Shaping a nanobody interface against an Exiguobacterium DinB family protein

The starting design is a nanobody that sits across a patch of helices and an adjoining loop on its target, a DinB family protein from Exiguobacterium. All structures and binding outcomes here are computer predictions, with none measured by experiment. Residues are numbered sequentially along each chain, with no antibody numbering scheme.

Target sequence: MPDKTNTLHLFSTYLEWLDSLIDIDEATWDTPLATGKWSMKAIILHMTNWDDYLMRETVPALQTGREVVFPEFDAFNQRAIDQVERGISSHDVLAEARSTRQTLIESIERRGTLSADAEATLFHILEEFIEHDRHHEHQIDTFLHRSGQEKPS

Starting nanobody sequence: QVQLQESGGGLVQPGGSLRLSCAASGSTYSIQGMGWYRQAPGKQREQVATITRDGTTNYADSVKGRFTISRDNAKNTVYLQMNSLKPEDTAVYYCNALLLVGMDRKGESWGQGTQVTVSS

The predicted pose of the binder on its target:
Amino acid sequence: MPDKTNTLHLFSTYLEWLDSLIDIDEATWDTPLATGKWSMKAIILHMTNWDDYLMRETVPALQTGREVVFPEFDAFNQRAIDQVERGISSHDVLAEARSTRQTLIESIERRGTLSADAEATLFHILEEFIEHDRHHEHQIDTFLHRSGQEKPS
Amino acid sequence: QVQLQESGGGLVQPGGSLRLSCAASGSTYSIQGMGWYRQAPGKQREQVATITRDGTTNYADSVKGRFTISRDNAKNTVYLQMNSLKPEDTAVYYCNALLLVGMDRKGESWGQGTQVTVSS
């Protein structure tokens, strides 16, 4: 509870990581990380779709005292693959990821008064999402390093 | 983290009935399905019954028609109604939850188990 401001700050660091991807070429964005694995586009859309779910379903459920339930994950996670197959550009992937995360952070900041249990649930979910961010950031950064696309800081 | 607590085990005569309960707590939003497994002395743990979030059930052949799994989503509790119990149903019964981990991976949580003994 005392670290809620720090948790929101950490949640926002994903935006800075997204900015590091601006100069990566489209062919790299479309390349699966390995045979049979997702591409960068699919991974970032997957993260965007989960941010959108939190904003549209989870935060409202916590505000109204409804049960928080995550979707059946196989069907939900297929959405990102379908979006890639329909031909979304890397520019639009980045723009949607940035906009959705920012809007989600704003909705959390404006959540109002939640019960103690709902507040604790929200921040446990955010901590899980931060771990999820770090996992995929590492996955993509490793791929970019192998591909010669890594930019030294 | 999801924690599971079983209850309802005990001693019962052949032909009797028991109802097991398993209450989930913690990060229950991540539960994708729940189930019951059992392990008799000297045997491997085996699946007894499972239920998905949408209510789809699956049963081991040895318990079909005698056992019923059900779920109260509002309480994050799953039940196993065991009827027509036989000595071969004697085992420790474990609750299991299938979890979504990191939004893209599967994990599990297990209860501590509850003893069911069917004996005259």

In CDR1, Y29 lies against target V68, F70, T121, I125 and E128, hydrogen bonding to E128 and, backbone to backbone, to F70. Binder Q32 hydrogen bonds to the backbone of target P71 and F73, while R53 in CDR2 rests on target V69. CDR3 meets an aromatic surface, with L100 against target W50, F70 and F73, M103 against W50, F129 and H132, and K106 against F73. The backbones of binder G102 and M103 hydrogen bond to target H132 and N77 respectively, and binder D104 bonds to target H136. Every mutation is in the nanobody, and each variant is built on the running best, initially this design.

Under S30D/G102E, predicted binding to the target is worse. Binder S30 only grazes target F70, whereas G102 makes a backbone hydrogen bond to target H132. The variant has no reliable placement, so its contacts cannot be read. Two new carboxylates may be unwelcome near an already acidic surface, but neither can be singled out.

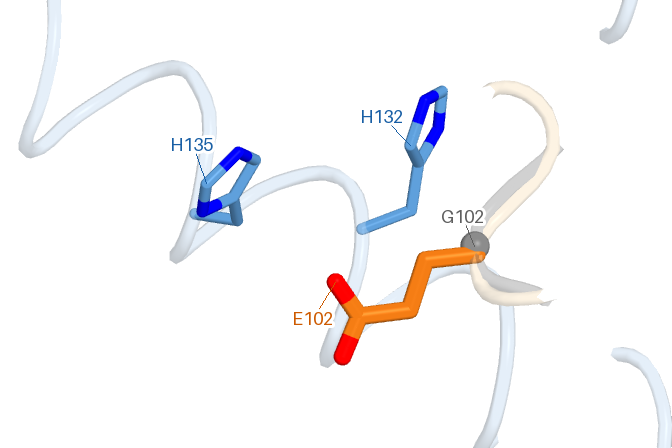
G102E is shown with target H132 and H135, with the old side chain in gray, the new one in orange and target residues in blue. The close-ups each come from a single predicted structure, whose polar contacts are dashed; the text follows the consensus of the predictions, so the two can differ.

Q32V/G102H is computed to be strongly unfavorable, and the model cannot dock the variant with confidence. Valine lacks the amide through which binder Q32 can bond to the backbone of target P71 and F73, and histidine puts a ring where G102 approaches target H132. Either could account for the loss.

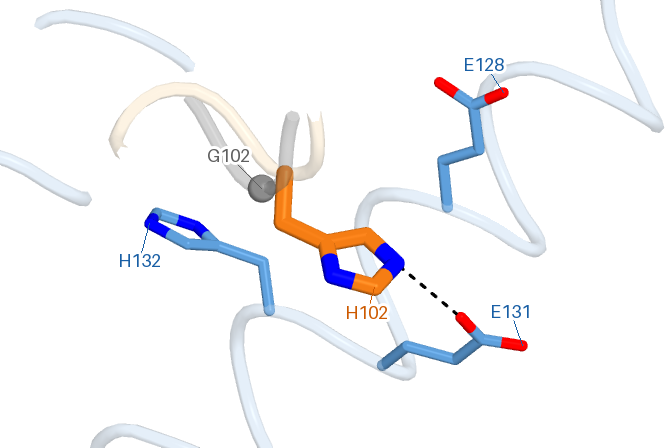
G102H is shown with target E128, E131 and H132.

Predicted affinity after S30G/R53F stands about level with that of the running best, which is retained. Binder position 30 gives up its faint contact with target F70, and F53 lies on target P71 and E72 where arginine lay on V69. An aromatic face suits a proline ring, so one packing contact may simply replace another.

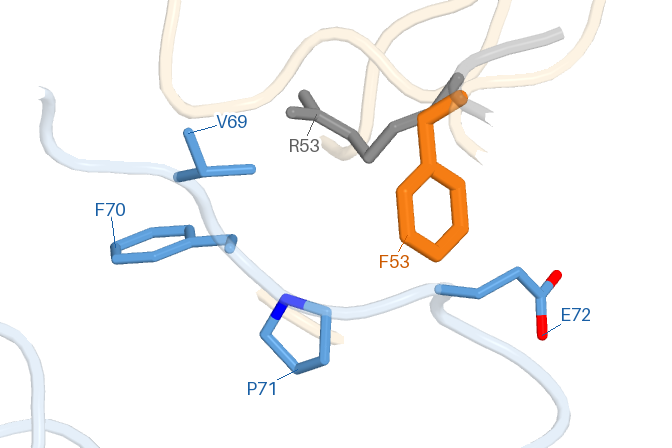
R53F is shown with target V69, F70, P71 and E72.

Y29F/L100F probably impairs binding severely, as modelled, and yields no dependable pose. Phenylalanine keeps the ring of binder Y29 but lacks the hydroxyl available to target E128. At position 100 it places a larger, stiffer group where leucine fits against target W50, F70 and F73. A lost hydrogen bond and crowding are both plausible.

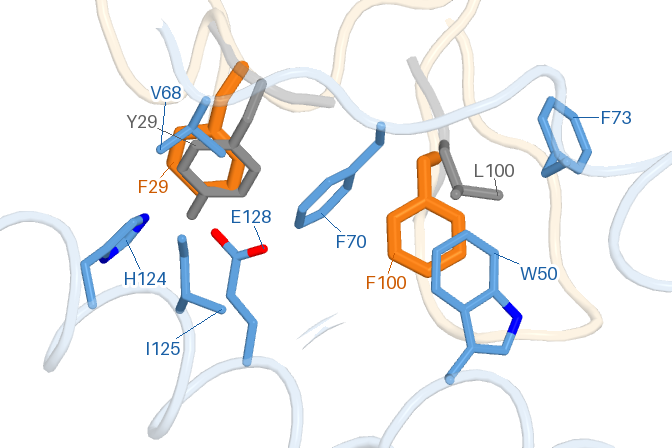
Y29F/L100F is shown with target W50, V68, F70, F73, H124, I125 and E128.

Seemingly, the Y29I/L100F variant's predicted affinity is far lower than that of the running best. Its placement is again uncertain. Isoleucine stays hydrophobic but lacks the flat ring that covers target V68, F70 and I125, and its side chain cannot bond to E128. Since L100F recurs, the two positions remain confounded.

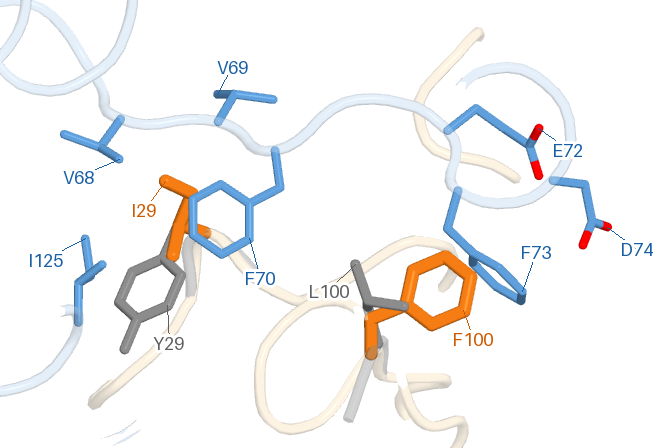
Y29I/L100F, laid onto the earlier design's pose, is shown with target V68, V69, F70, E72, F73, D74 and I125.

The model suggests that Y29M/R53H leaves affinity much lower than before, with no settled binding mode. Flexible methionine offers neither the ring nor the hydroxyl of binder Y29, and histidine shortens the side chain that rests on target V69. The loss occurs with L100 intact, which adds to the suspicion that the tyrosine matters.

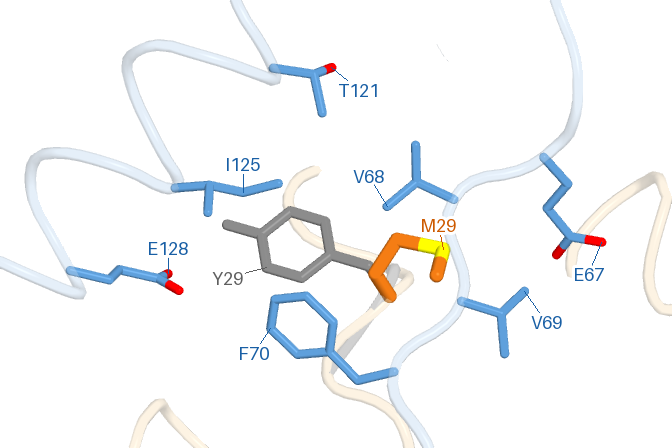
Y29M, laid onto the earlier design's pose, is shown with target E67, V68, V69, F70, T121, I125 and E128.

Under M103L/D104T, modelled binding is worse. Binder L103 keeps methionine's contacts with target W50, F129 and H132 and adds F70, but the backbone hydrogen bond to target N77 disappears. Binder T104 merely touches target H136, to which aspartate was hydrogen bonded. The extra nonpolar contact apparently fails to repay two lost polar ones.

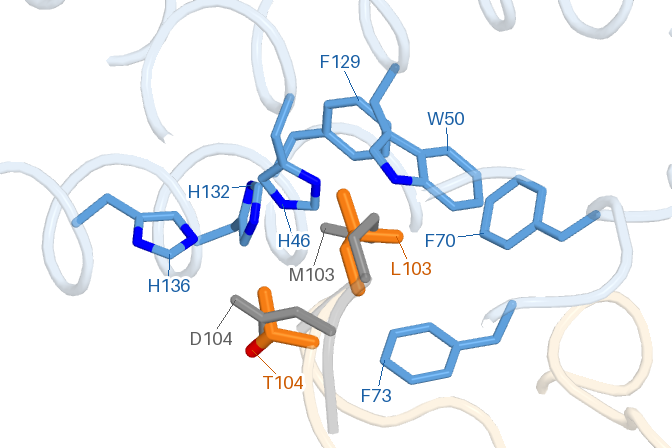
M103L/D104T is shown with target H46, W50, F70, F73, F129, H132 and H136.

Y29T/K106Y is predicted to be highly unfavorable, and no trustworthy complex emerges. Threonine has a hydroxyl, but is probably too short to reach target E128 or fill the space binder Y29 occupies. K106Y also exchanges a flexible, positive side chain lying on target F73 for a neutral ring, close to the target's acidic E72 and D74.

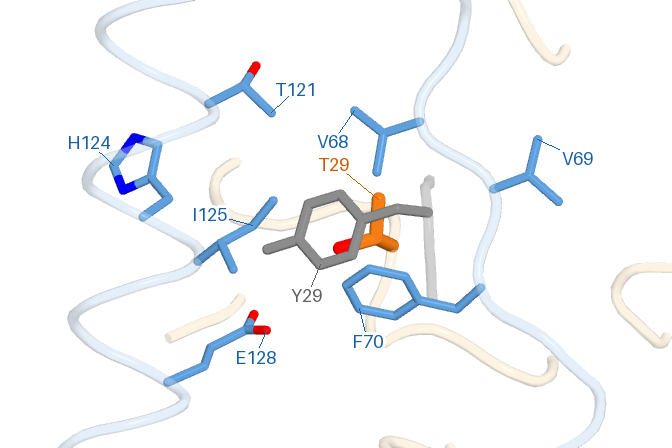
Y29T is shown with target V68, V69, F70, T121, H124, I125 and E128.

Computed affinity after Q32I/R53W stands far below that of the running best, and the pose is unresolved. An isoleucine side chain cannot reproduce the hydrogen bonds from binder Q32 to the target backbone at P71 and F73. Tryptophan adds bulk near target V69, but the earlier tolerance of F53 makes the missing amide the likelier cause.

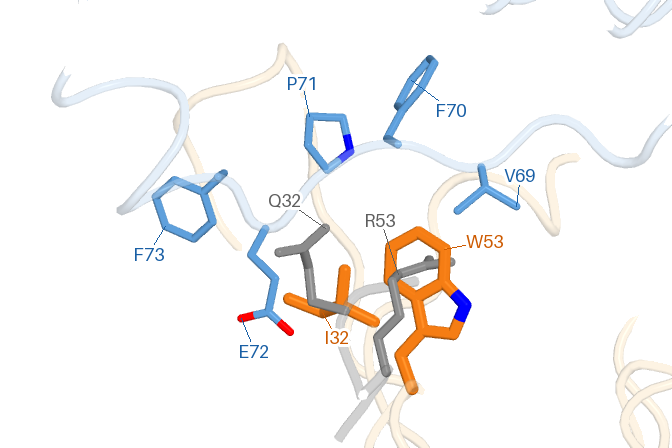
Q32I/R53W is shown with target V69, F70, P71, E72 and F73.

Y29S/R53G probably weakens binding greatly, according to the model, which finds no convincing pose. Serine removes most of the surface that binder Y29 presents to target V68, F70 and I125, and glycine removes the side chain resting on V69. Both cuts plausibly loosen the hold on the same target loop.

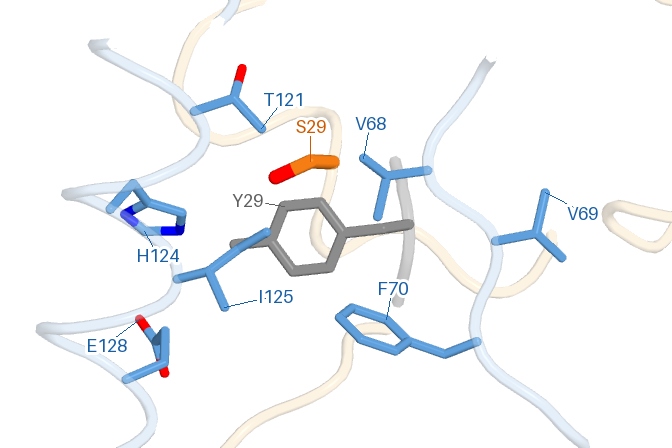
Y29S is shown with target V68, V69, F70, T121, H124, I125 and E128.

The Q32Y/M103Q variant's affinity appears, in the prediction, much lower than that of the running best. With no firm placement, only chemistry offers an explanation. Tyrosine may be too bulky to bond to the backbone of target P71 and F73 as binder Q32 does, while Q103 brings a polar amide to the aromatic surface of target W50 and F129.

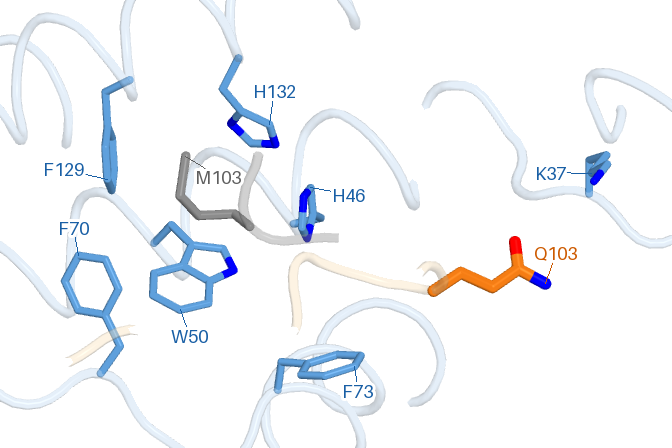
M103Q, laid onto the earlier design's pose, is shown with target K37, H46, W50, F70, F73, F129 and H132.

The model suggests that D104S/K106Y leaves affinity far lower than before, and cannot position the variant reliably. Serine lacks the reach and charge of binder D104, which bonds to target H136, and tyrosine again displaces the lysine on target F73. Both CDR3 charges vanish together, so their contributions cannot be separated.

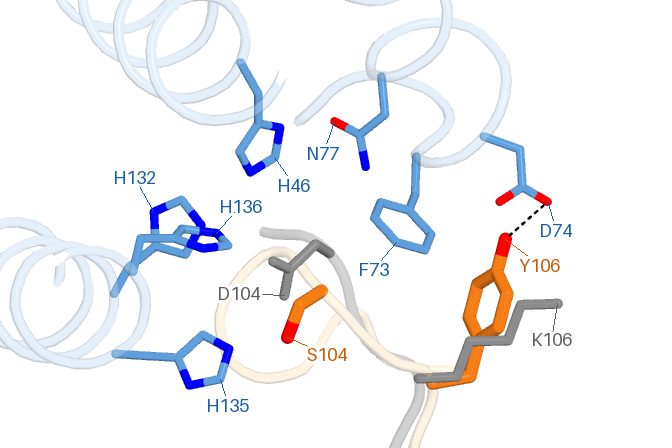
D104S/K106Y is shown with target H46, F73, D74, N77, H132, H135 and H136.

Under Q32I/M34R, predicted binding is far worse, and no credible pose remains. The amide facing target P71 and F73 is again absent. Binder M34 makes no lasting target contact, but this position usually points into the nanobody core, where a charged arginine could disturb the support for CDR1.

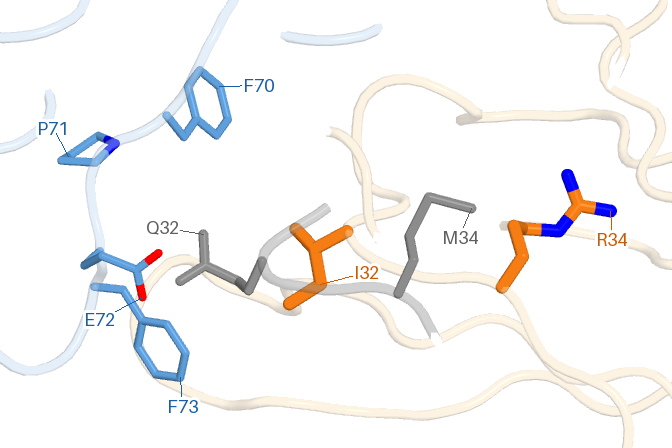
Q32I/M34R is shown with target F70, P71, E72 and F73.

L99V/G102N is computed to be favorable and becomes the running best. Neither leucine nor valine at binder position 99 holds a target contact, and N102 keeps glycine's backbone hydrogen bond to target H132. The gains lie elsewhere: binder D104 adds hydrogen bonds to target H46 and H132, and binder R53 forms a salt bridge with target E67. The mutated residues' own contacts do not explain this, although a subtle reshaping of CDR3 might.

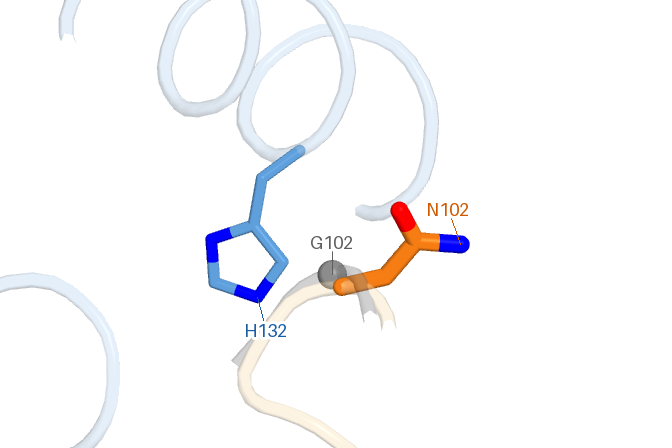
G102N is shown with target H132.

Predicted affinity after R53W/L100G stands above that of the running best, and both mutations are carried forward alongside L99V/G102N. Binder W53 gives up arginine's contacts with target E67 and V69, instead lying on P71 and E72 and hydrogen bonding to the backbone of F70. Indole offers both a broad face and a hydrogen bond donor, which suits this loop. Binder G100 loses leucine's packing and only brushes target F73, while binder K106 leaves F73 for a salt bridge with target E72. Removing bulk may let CDR3 settle differently, though neither mutation is isolated. The earlier loss with Q32I/R53W now points more firmly to Q32I.

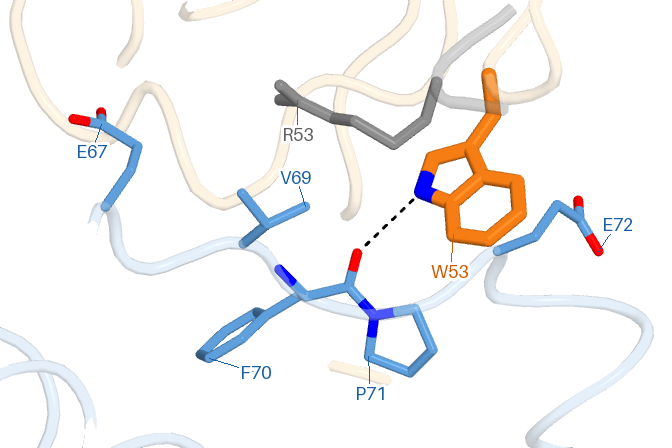
R53W is shown with target E67, V69, F70, P71 and E72.

G100M/N102F probably impairs binding heavily, by the model's estimate. Binder M100 restores packing against target W50, F70 and F73, and F102 touches target E131 while keeping the backbone bond to H132. However, binder D104 loses its bonds to target H46 and H132, and binder K106 returns to F73 at the cost of its salt bridge with E72. The added bulk seems to shift CDR3 away from its better polar contacts.

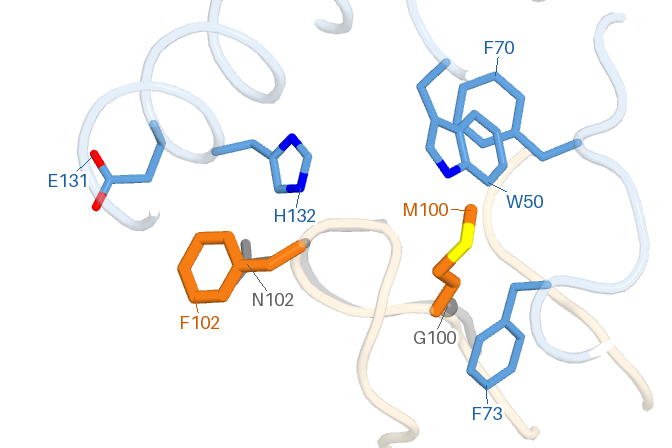
G100M/N102F is shown with target W50, F70, F73, E131 and H132.

The best design overall is therefore R53W/L99V/L100G/G102N, predicted to bind far better than the start, with an interface modelled at moderate confidence. In this complex, binder S27 also hydrogen bonds to target H124 and E128, and binder K106 forms salt bridges with both E72 and D74 of the target.

Final nanobody sequence: QVQLQESGGGLVQPGGSLRLSCAASGSTYSIQGMGWYRQAPGKQREQVATITWDGTTNYADSVKGRFTISRDNAKNTVYLQMNSLKPEDTAVYYCNALVGVNMDRKGESWGQGTQVTVSS

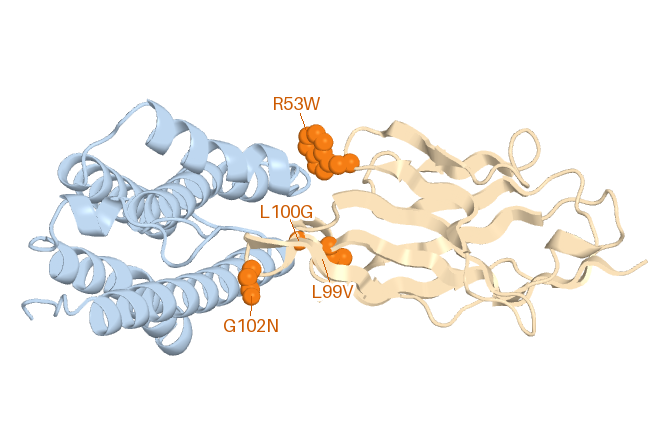
The whole final complex is shown with the target in pale blue, the binder in pale orange and the side chains that differ from the start as orange spheres.

The predictions favor a binder that grips the target loop from V68 to F73 through both packing and backbone hydrogen bonds. They favor tyrosine at binder position 29, covering the hydrophobic patch and reaching target E128, glutamine at 32 for the loop backbone, and tryptophan at 53 over target P71 and E72. Every variant replacing Y29 or Q32 is predicted to bind far worse, though each also carries a second mutation.

In CDR3, the predictions favor methionine at 103 against target W50 and F129, aspartate at 104 among target H46, H132 and H136, and lysine at 106 beside target E72 and D74. The preferred background has valine at 99, glycine at 100 and asparagine at 102. On this paired evidence, the changes to avoid are a large side chain at 102, phenylalanine or methionine at 100, loss of the charges at 104 and 106, and added hydrophobic packing that costs hydrogen bonds or salt bridges.